# Designing a minibinder against a Timquatrovirus PH domain-containing protein

The binder covers one face of a target helix, the edge of the strands beside it, and the neighbouring loops. The surface is largely nonpolar, with some polar groups along its rim. The target is a PH domain-containing protein from Timquatrovirus, possibly represented here by a single domain, and the binder is a helical minibinder of 79 residues. All structures and outcomes below are computed predictions, plausible but untested by experiment.

Target sequence: MSDPDDDYTFCVYYEGQPVPGGPWQPYVAVAPSLADAEQWVELLAAAVDGNPYVRNLTVGYAPKLTWQPWPPGDG

Starting binder sequence: NNNSASKEELREIIREMREIFRMIADGKIKTKEEKERVLRRLDRLIKRLSKLVEANGGSPKLQMLLDFLKAGTEMFRRQ

Computed backbone of the complex, before any changes:
Amino acid sequence: MSDPDDDYTFCVYYEGQPVPGGPWQPYVAVAPSLADAEQWVELLAAAVDGNPYVRNLTVGYAPKLTWQPWPPGDG
Amino acid sequence: NNNSASKEELREIIREMREIFRMIADGKIKTKEEKERVLRRLDRLIKRLSKLVEANGGSPKLQMLLDFLKAGTEMFRRQ
Repeated sequence: MSDPDDDYTFCVYYEGQPVPGGPWQPYVAVAPSLADAEQWVELLAAAVDGNPYVRNLTVGYAPKLTWQPWPPGDG
Repeated sequence: NNNSASKEELREIIREMREIFRMIADGKIKTKEEKERVLRRLDRLIKRLSKLVEANGGSPKLQMLLDFLKAGTEMFRRQ
């Protein structure tokens, strides 16, 4: 079983409604690890109980980026 | 102990955030005067949490919570 932090970046993910009656928008706060993301979601969940402008609060993820210098080498 | 005092302050801030957003969700904030009072409470919470972030060296976890509180306050203000 591989460590998820080797392959993914994790975040706090939630949807907010910045305009009343308007579309829900995604929001992301990137965390240093899955464990941190879980802890941050737990903290925010405690704060958002009863908040009508927030929904779908969860840990989000994306493939971990591999950085290379710009400009790229010979094509 | 500063760490114990900070944890207690954080718990108090979170409790008040929950109370206020529950009031908003339940439709209890109906008049302009009530909205202004709630906004003042939210602005005070922002100040308290900002101080806590500074006291904890700019903790990314606390900064995330502060950014959330600011965004929610502004969404409520615009209504």

At the start, binder helix 1 places I14 against target L43, A46 and A47, R18 near target A46 and D49, and A25 against target P52. On binder helix 3, P60, K61 and M64 surround target W40, L65 meets target L43, F68 covers target Y14, L44, V48 and V54, and M75 reaches target P18.

Every mutation is in the binder. Each mutant is built on and compared with the reference, meaning the best design up to that point.

## K61L+Q79L

The binder with K61L+Q79L is predicted to underperform the reference by a wide margin. In the reference, K61 lies along target W40 and L43, and the terminal Q79 only grazes target P20. The mutant has no reliable placement on the target. Leucine lacks lysine's reach and charge, which may matter here, but the loss cannot be assigned to either mutation.

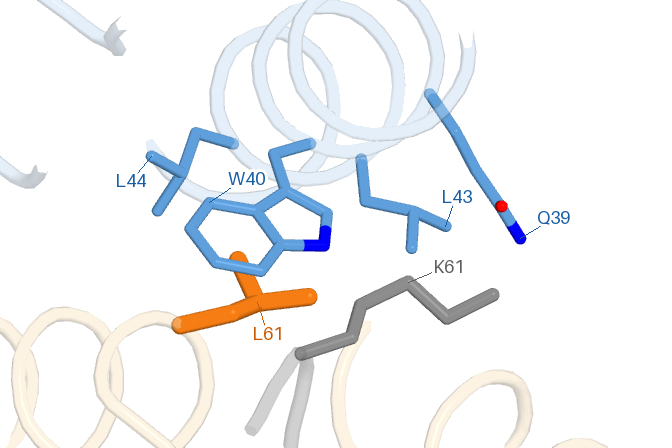
K61L beside target Q39, W40, L43 and L44, with the old side chain gray, the new one orange and target residues blue. Throughout, dashed lines are the polar contacts of just the one model drawn; the text goes by what most predictions agree on, which may be fewer bonds.

## G72N+M75V+R78A

In the G72N+M75V+R78A mutant, the binder's predicted hold on the target is stronger. G72 has no lasting contact, whereas N72 hydrogen-bonds to target N51 and rests against target Y53. V75 keeps methionine's contact with target P18 and adds Y53, which binder F21 and F76 now also touch. Position 78 stays off the target before and after.

The gain probably comes from enclosing the tyrosine ring while giving the nearby asparagine a polar partner, though no mutation is tested alone. All three are carried forward.

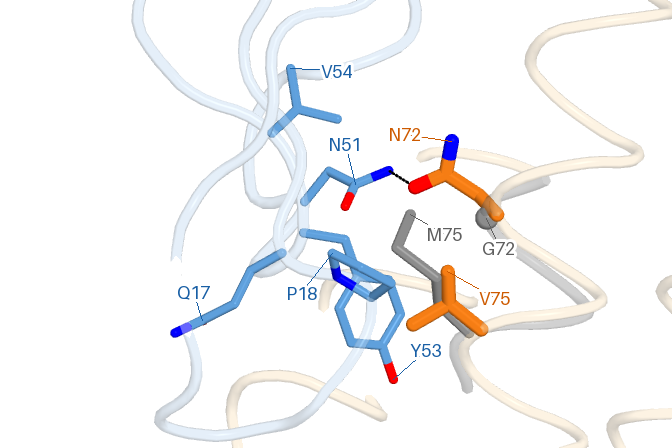
M75V and G72N with target Q17, P18, N51, Y53 and V54.

## R18L+P60E+K61M

R18L+P60E+K61M, compared with the reference, is predicted to reduce affinity sharply, and no dependable complex emerges. Binder R18 lies over target A46 and A47 and forms a salt bridge with target D49, which leucine cannot do. P60 and K61 both border target W40, so the mutations disturb two separate parts of the interface.

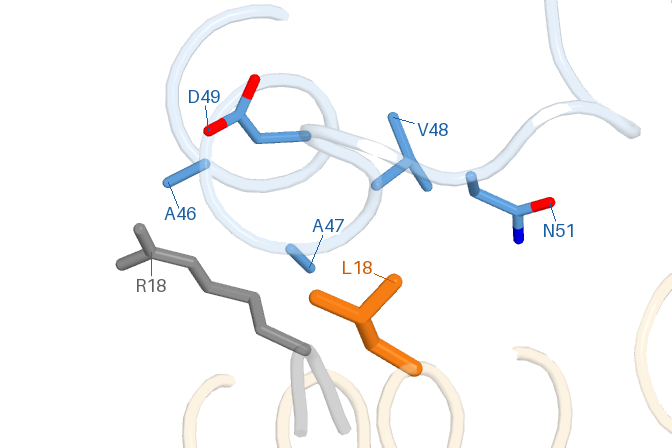
R18L with target A46, A47, V48, D49 and N51.

## R18W+L65F+F68L

Carrying R18W+L65F+F68L, the modelled complex appears far less stable than the reference, with no well-defined arrangement. Tryptophan gives up the charge pairing with target D49. Phenylalanine adds bulk where L65 meets target L43, and leucine replaces the ring covering target Y14, L44, V48 and V54. Any of these could contribute.

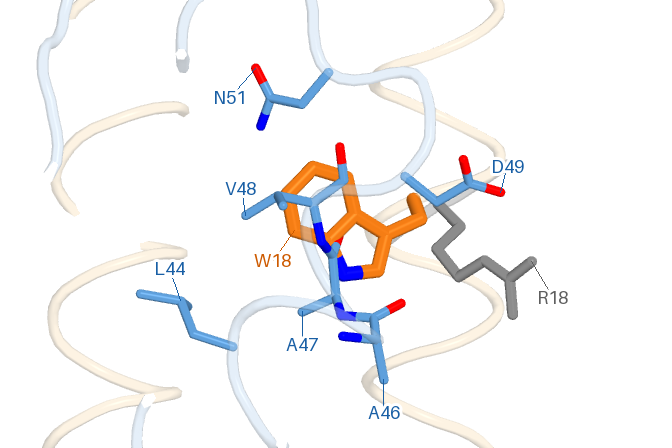
R18W overlaid on the reference pose, with target L44, A46, A47, V48, D49 and N51.

## I14K+Q79L

The binder with I14K+Q79L is expected to fall far short of the reference, and its position on the target is uncertain. Binder I14 occupies a nonpolar patch of target L43, A46 and A47, where a lysine charge would be poorly accommodated. Q79 now touches target P20 and hydrogen-bonds to target Y53, and a leucine side chain offers no such bond.

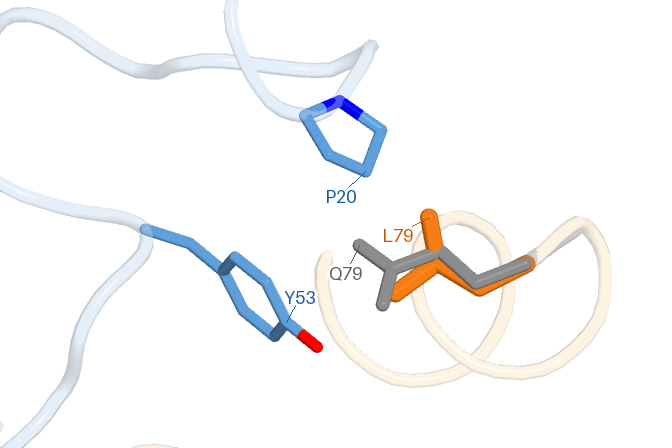
Q79L overlaid on the reference pose, with target P20 and Y53.

## Q79V

In the Q79V mutant, the computed hold on the target is weaker. Valine still touches target P20 but loses both the contact and the hydrogen bond with target Y53. Binder N72 also slips off that ring. This single mutation suggests that position 79 benefits from a polar side chain long enough to reach the tyrosine.

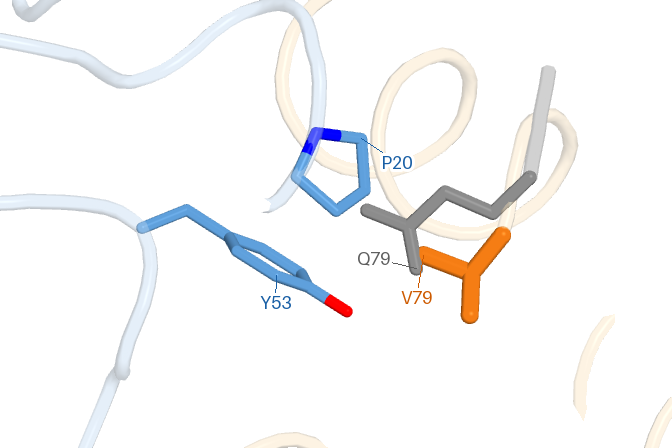
Q79V with target P20 and Y53.

## M17Y+K61F+F68H

M17Y+K61F+F68H is predicted to lower affinity greatly, leaving no credible binding geometry. Rigid rings replace the flexible M17, against target A47, and K61, against target W40 and L43. Histidine brings polar atoms to the hydrophobic patch around target Y14 and L44. Crowding and polar burial are both plausible causes.

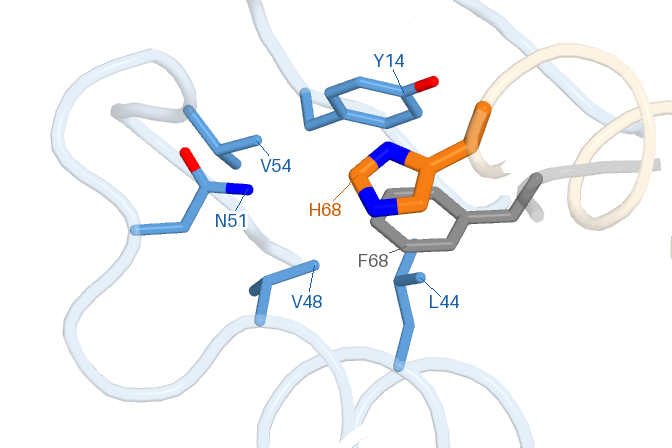
F68H with target Y14, L44, V48, N51 and V54.

## L65E

With L65E, the predicted complex looks much less stable than the reference and does not settle into a clear pose. L65 lies against target L43. Glutamate probably puts a charge where it is costly to shield from water, either at the interface or between the binder's own helices.

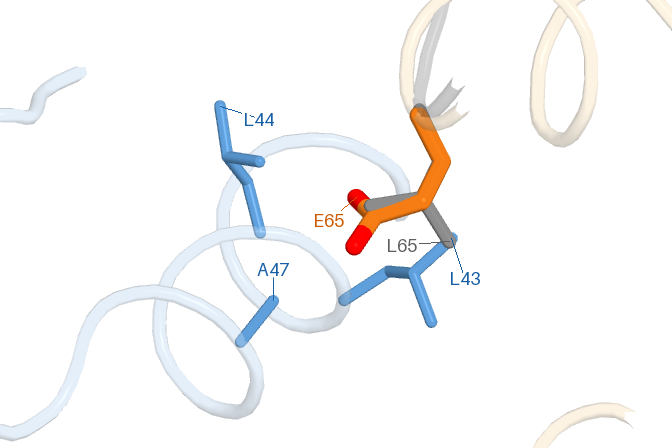
L65E overlaid on the reference pose, with target L43, L44 and A47.

## I14L+R22Q+M64V

The binder with I14L+R22Q+M64V is predicted to bind far less well than the reference, and cannot be placed with certainty. Leucine changes the shape presented to target L43, A46 and A47. Glutamine removes the charge of R22, which only brushes target G50. Valine may be too short to follow M64 onto target W40 and L44. Individually modest changes are costly here as a set.

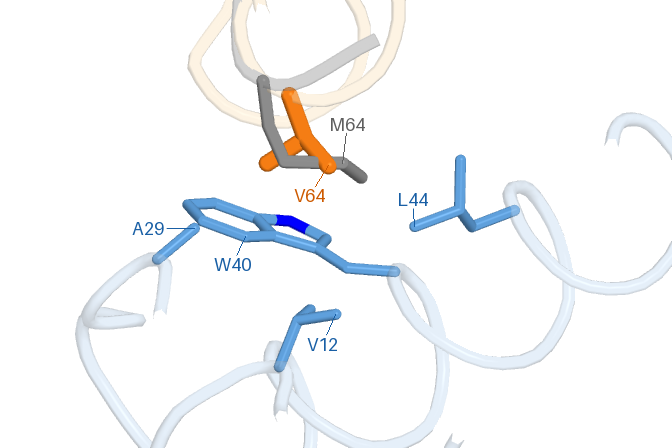
M64V overlaid on the reference pose, with target V12, A29, W40 and L44.

## F21Y+A25F+M64Y

In the F21Y+A25F+M64Y mutant, the modelled hold is much weaker. Y64 extends beyond target W40 and L44 to V12 and A29, F25 spreads from target P52 onto N51 and Y53, and binder Q79 gains a hydrogen bond to the backbone of target P18.

However, Y21 leaves target Y53 and only skims A47 and N51. Binder N72 loses its hydrogen bond to N51, and both N72 and V75 come off Y53. The added bulk seems to pry apart the arrangement around this target loop.

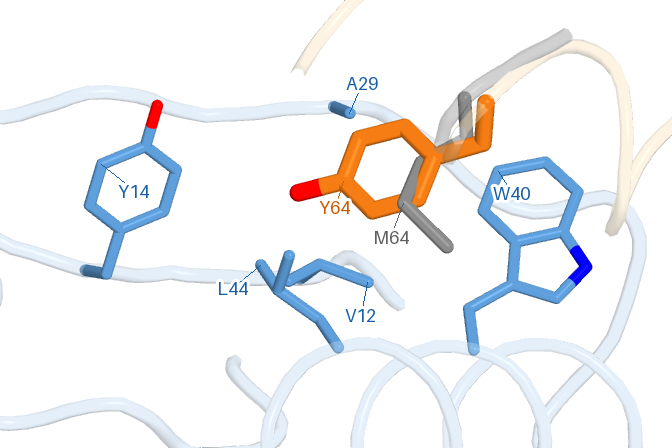
M64Y with target V12, Y14, A29, W40 and L44.

## A25V

A25V, relative to the reference, is predicted to cut affinity severely. Valine keeps alanine's contact with target P52 and adds N51, while binder N72 loses target Y53. The contact changes are small for so large an effect. The binder may approach the loop too closely for a branched side chain, a reading that also fits the mutant containing A25F.

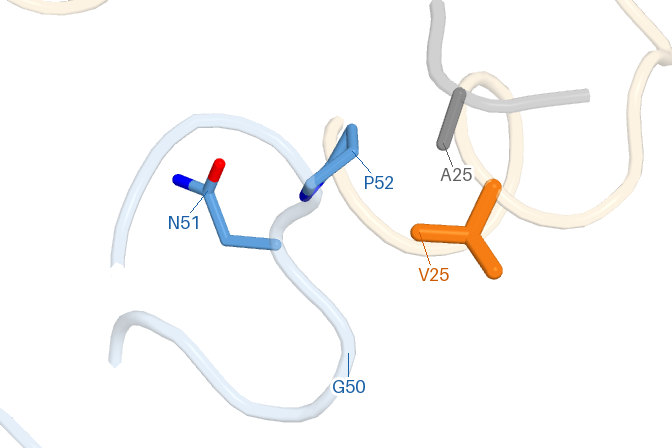
A25V with target G50, N51 and P52.

## M17F+L65I

Carrying M17F+L65I, the computed complex appears far less stable than the reference. M17 rests on target A47, but F17 makes only glancing contact with A47 and N51. I65 gives up target L43 and just grazes L44. Binder N72 and F76 also lose target Y53, suggesting that a change of shape in the middle of the interface shifts the helices.

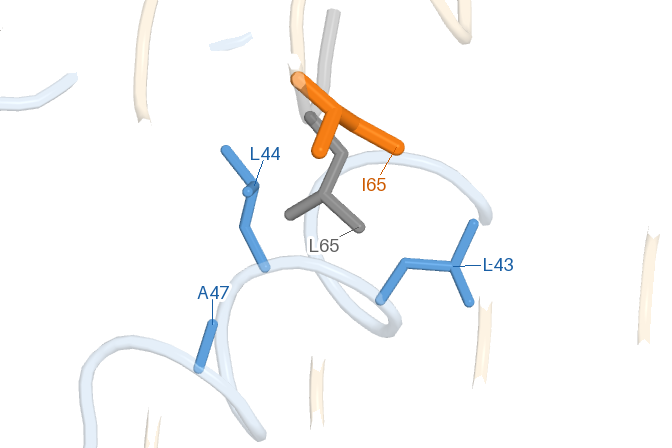
L65I with target L43, L44 and A47.

## L10A+R18H+K61A

The binder with L10A+R18H+K61A is expected to trail the reference badly, and no trustworthy pose results. The alanines trim away side chain that meets target L43, lightly from L10 and more fully from K61, which also flanks target W40. Histidine is shorter than arginine and mostly neutral, making it an unlikely substitute in the salt bridge to target D49.

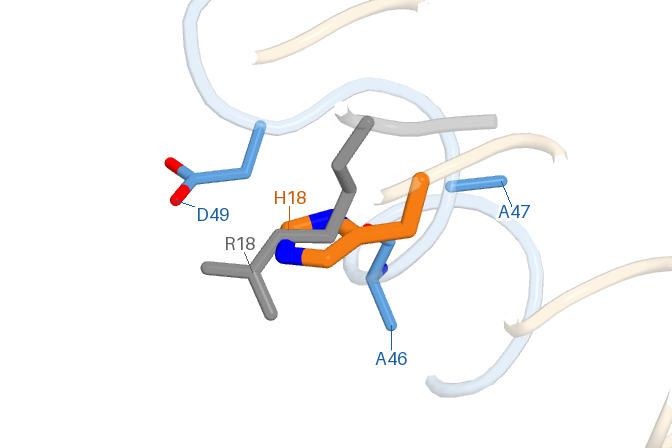
R18H with target A46, A47 and D49.

## R18M+A25M+L65I

In the R18M+A25M+L65I mutant, the predicted hold is far weaker and the docking is unresolved. Methionine at 18 resembles arginine's nonpolar stem but has no charge for target D49. M25 adds bulk against target P52, and I65 alters the shape facing target L43. With A25V already unfavourable alone, position 18 need not be the main cause.

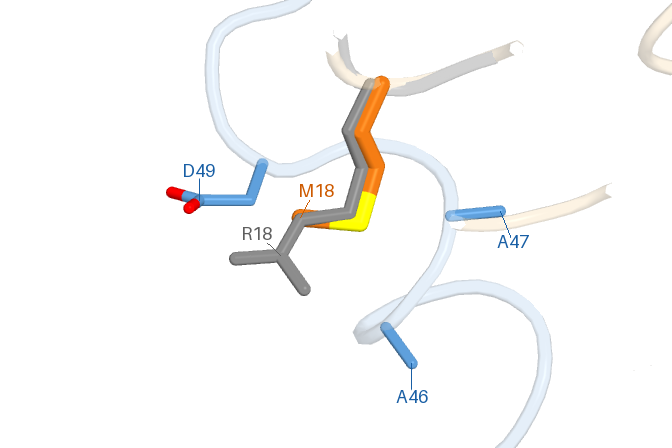
R18M overlaid on the reference pose, with target A46, A47 and D49.

## F76M

F76M is predicted to reduce affinity compared with the reference. Phenylalanine sits against target Y53, while methionine makes no persistent target contact. Binder F21, N72 and Q79 stop resting on Y53 too. The rigid ring therefore seems to support the whole cluster around the tyrosine.

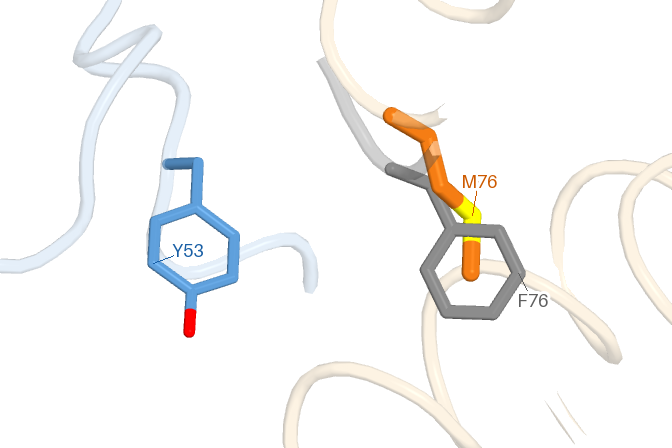
F76M with target Y53.

## M64L

With M64L, the modelled complex appears more stable than the reference. Leucine keeps target W40 and L44 and also reaches V12 and A29 on the strands. Binder L65 gains target L44, and V75 gains target P20. A compact, forked side chain probably fills this hollow better than methionine. Tyrosine reaches the same residues in an earlier mutant, but its accompanying mutations obscure the comparison. M64L is carried forward.

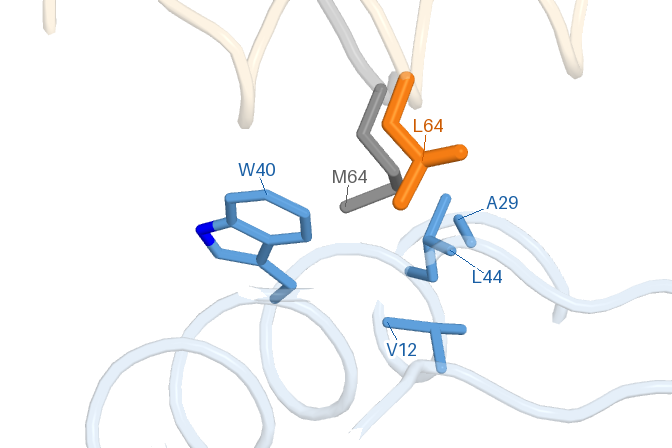
M64L with target V12, A29, W40 and L44.

## F68V+Q79E

The binder with F68V+Q79E is predicted to outbind the reference by a wide margin. V68 keeps target Y14 and L44 but gives up V48 and V54, and binder L65 loosens from target L43 and L44. E79 retains glutamine's contacts with target P20 and Y53, including the hydrogen bond.

The contacts do not explain the gain. Valine may let helix 3 seat more comfortably, or the carboxylate may accept a stronger hydrogen bond from Y53, but neither is tested separately. Both mutations are carried forward.

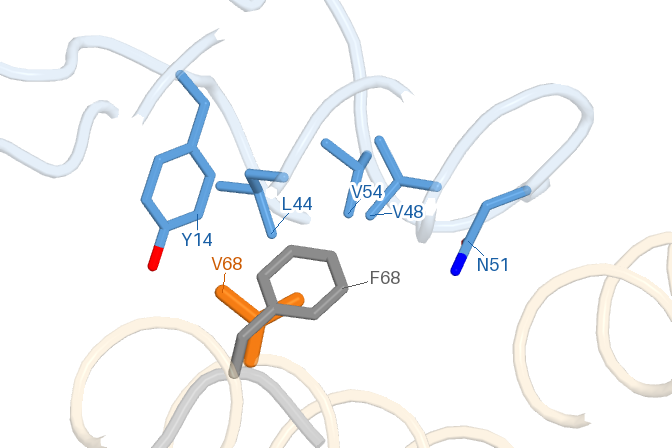
F68V with target Y14, L44, V48, N51 and V54.

## M17Q

In the M17Q mutant, the predicted hold on the target is about the same. Glutamine touches target A47 more faintly than methionine. Binder L65 regains target L43 and L44, while K61 loses a contact with target Q39. Position 17 apparently tolerates a flexible polar side chain of similar size. The reference keeps M17.

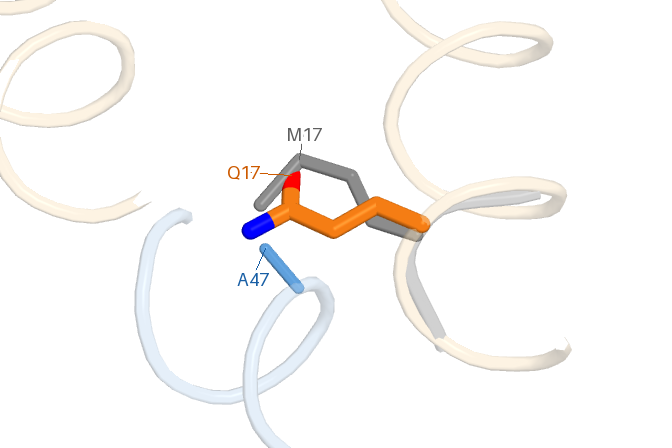
M17Q with target A47.

## R18Q+R22E+L65G

R18Q+R22E+L65G, compared with the reference, is predicted to reduce affinity steeply. In this reference, binder R18 hydrogen-bonds to the backbone of target A46 and lies against D49. R22 now supplies the salt bridge to target D49, bonds to its backbone and touches G50. L65 lightly meets target L43, L44 and A47.

None of the replacements keeps a stable target contact, and binder I14 loses target L43. Glutamate may repel D49 and glycine may weaken helix 3, but their effects cannot be separated.

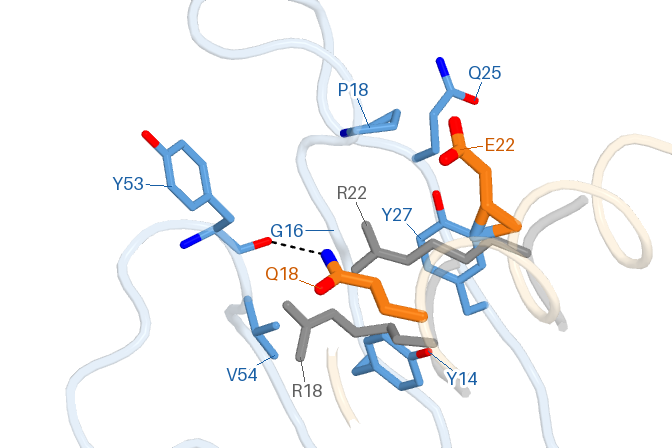
R18Q and R22E, with the old binder overlaid on the new pose and target Y14, G16, P18, Q25, Y27, Y53 and V54 drawn.

## The resulting design

The best design overall carries M64L+F68V+G72N+M75V+R78A+Q79E. It is predicted to bind far better than the starting binder, through a well-defined interface.

Final binder sequence: NNNSASKEELREIIREMREIFRMIADGKIKTKEEKERVLRRLDRLIKRLSKLVEANGGSPKLQLLLDVLKANTEVFRAE

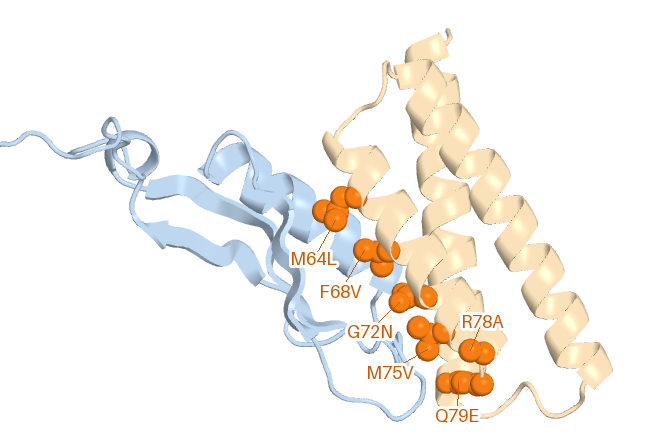
The whole final complex, with the target pale blue, the binder pale orange and side chains that differ from the start shown as orange spheres.

## What this target wants from a binder

Along the target helix and strands, the predictions favor moderately sized nonpolar side chains. Binder L64 fits among target V12, A29, W40 and L44, V68 covers target Y14 and L44, and I14 lies on target L43, A46 and A47. P60 and K61 flank target W40. Leucine remains the choice at 65 despite its light final contacts, while 17 accepts methionine or glutamine.

Around target Y53, they favor an enclosure of aromatic, aliphatic and polar groups. Binder F21, I24, V75 and F76 provide the nonpolar walls, N72 hydrogen-bonds to target N51, and E79 bonds to Y53 itself. Near target D49, they favor arginines at 18 and 22, although these, like I14 and K61, are only ever replaced alongside other mutations.

The clearest things to avoid, each predicted from a single mutation, are branching at 25, a negative charge at 65, losing the ring at 76 and a short nonpolar residue at 79. Adding aromatic bulk is also disfavored in every combination tried, even when it reaches more of the target.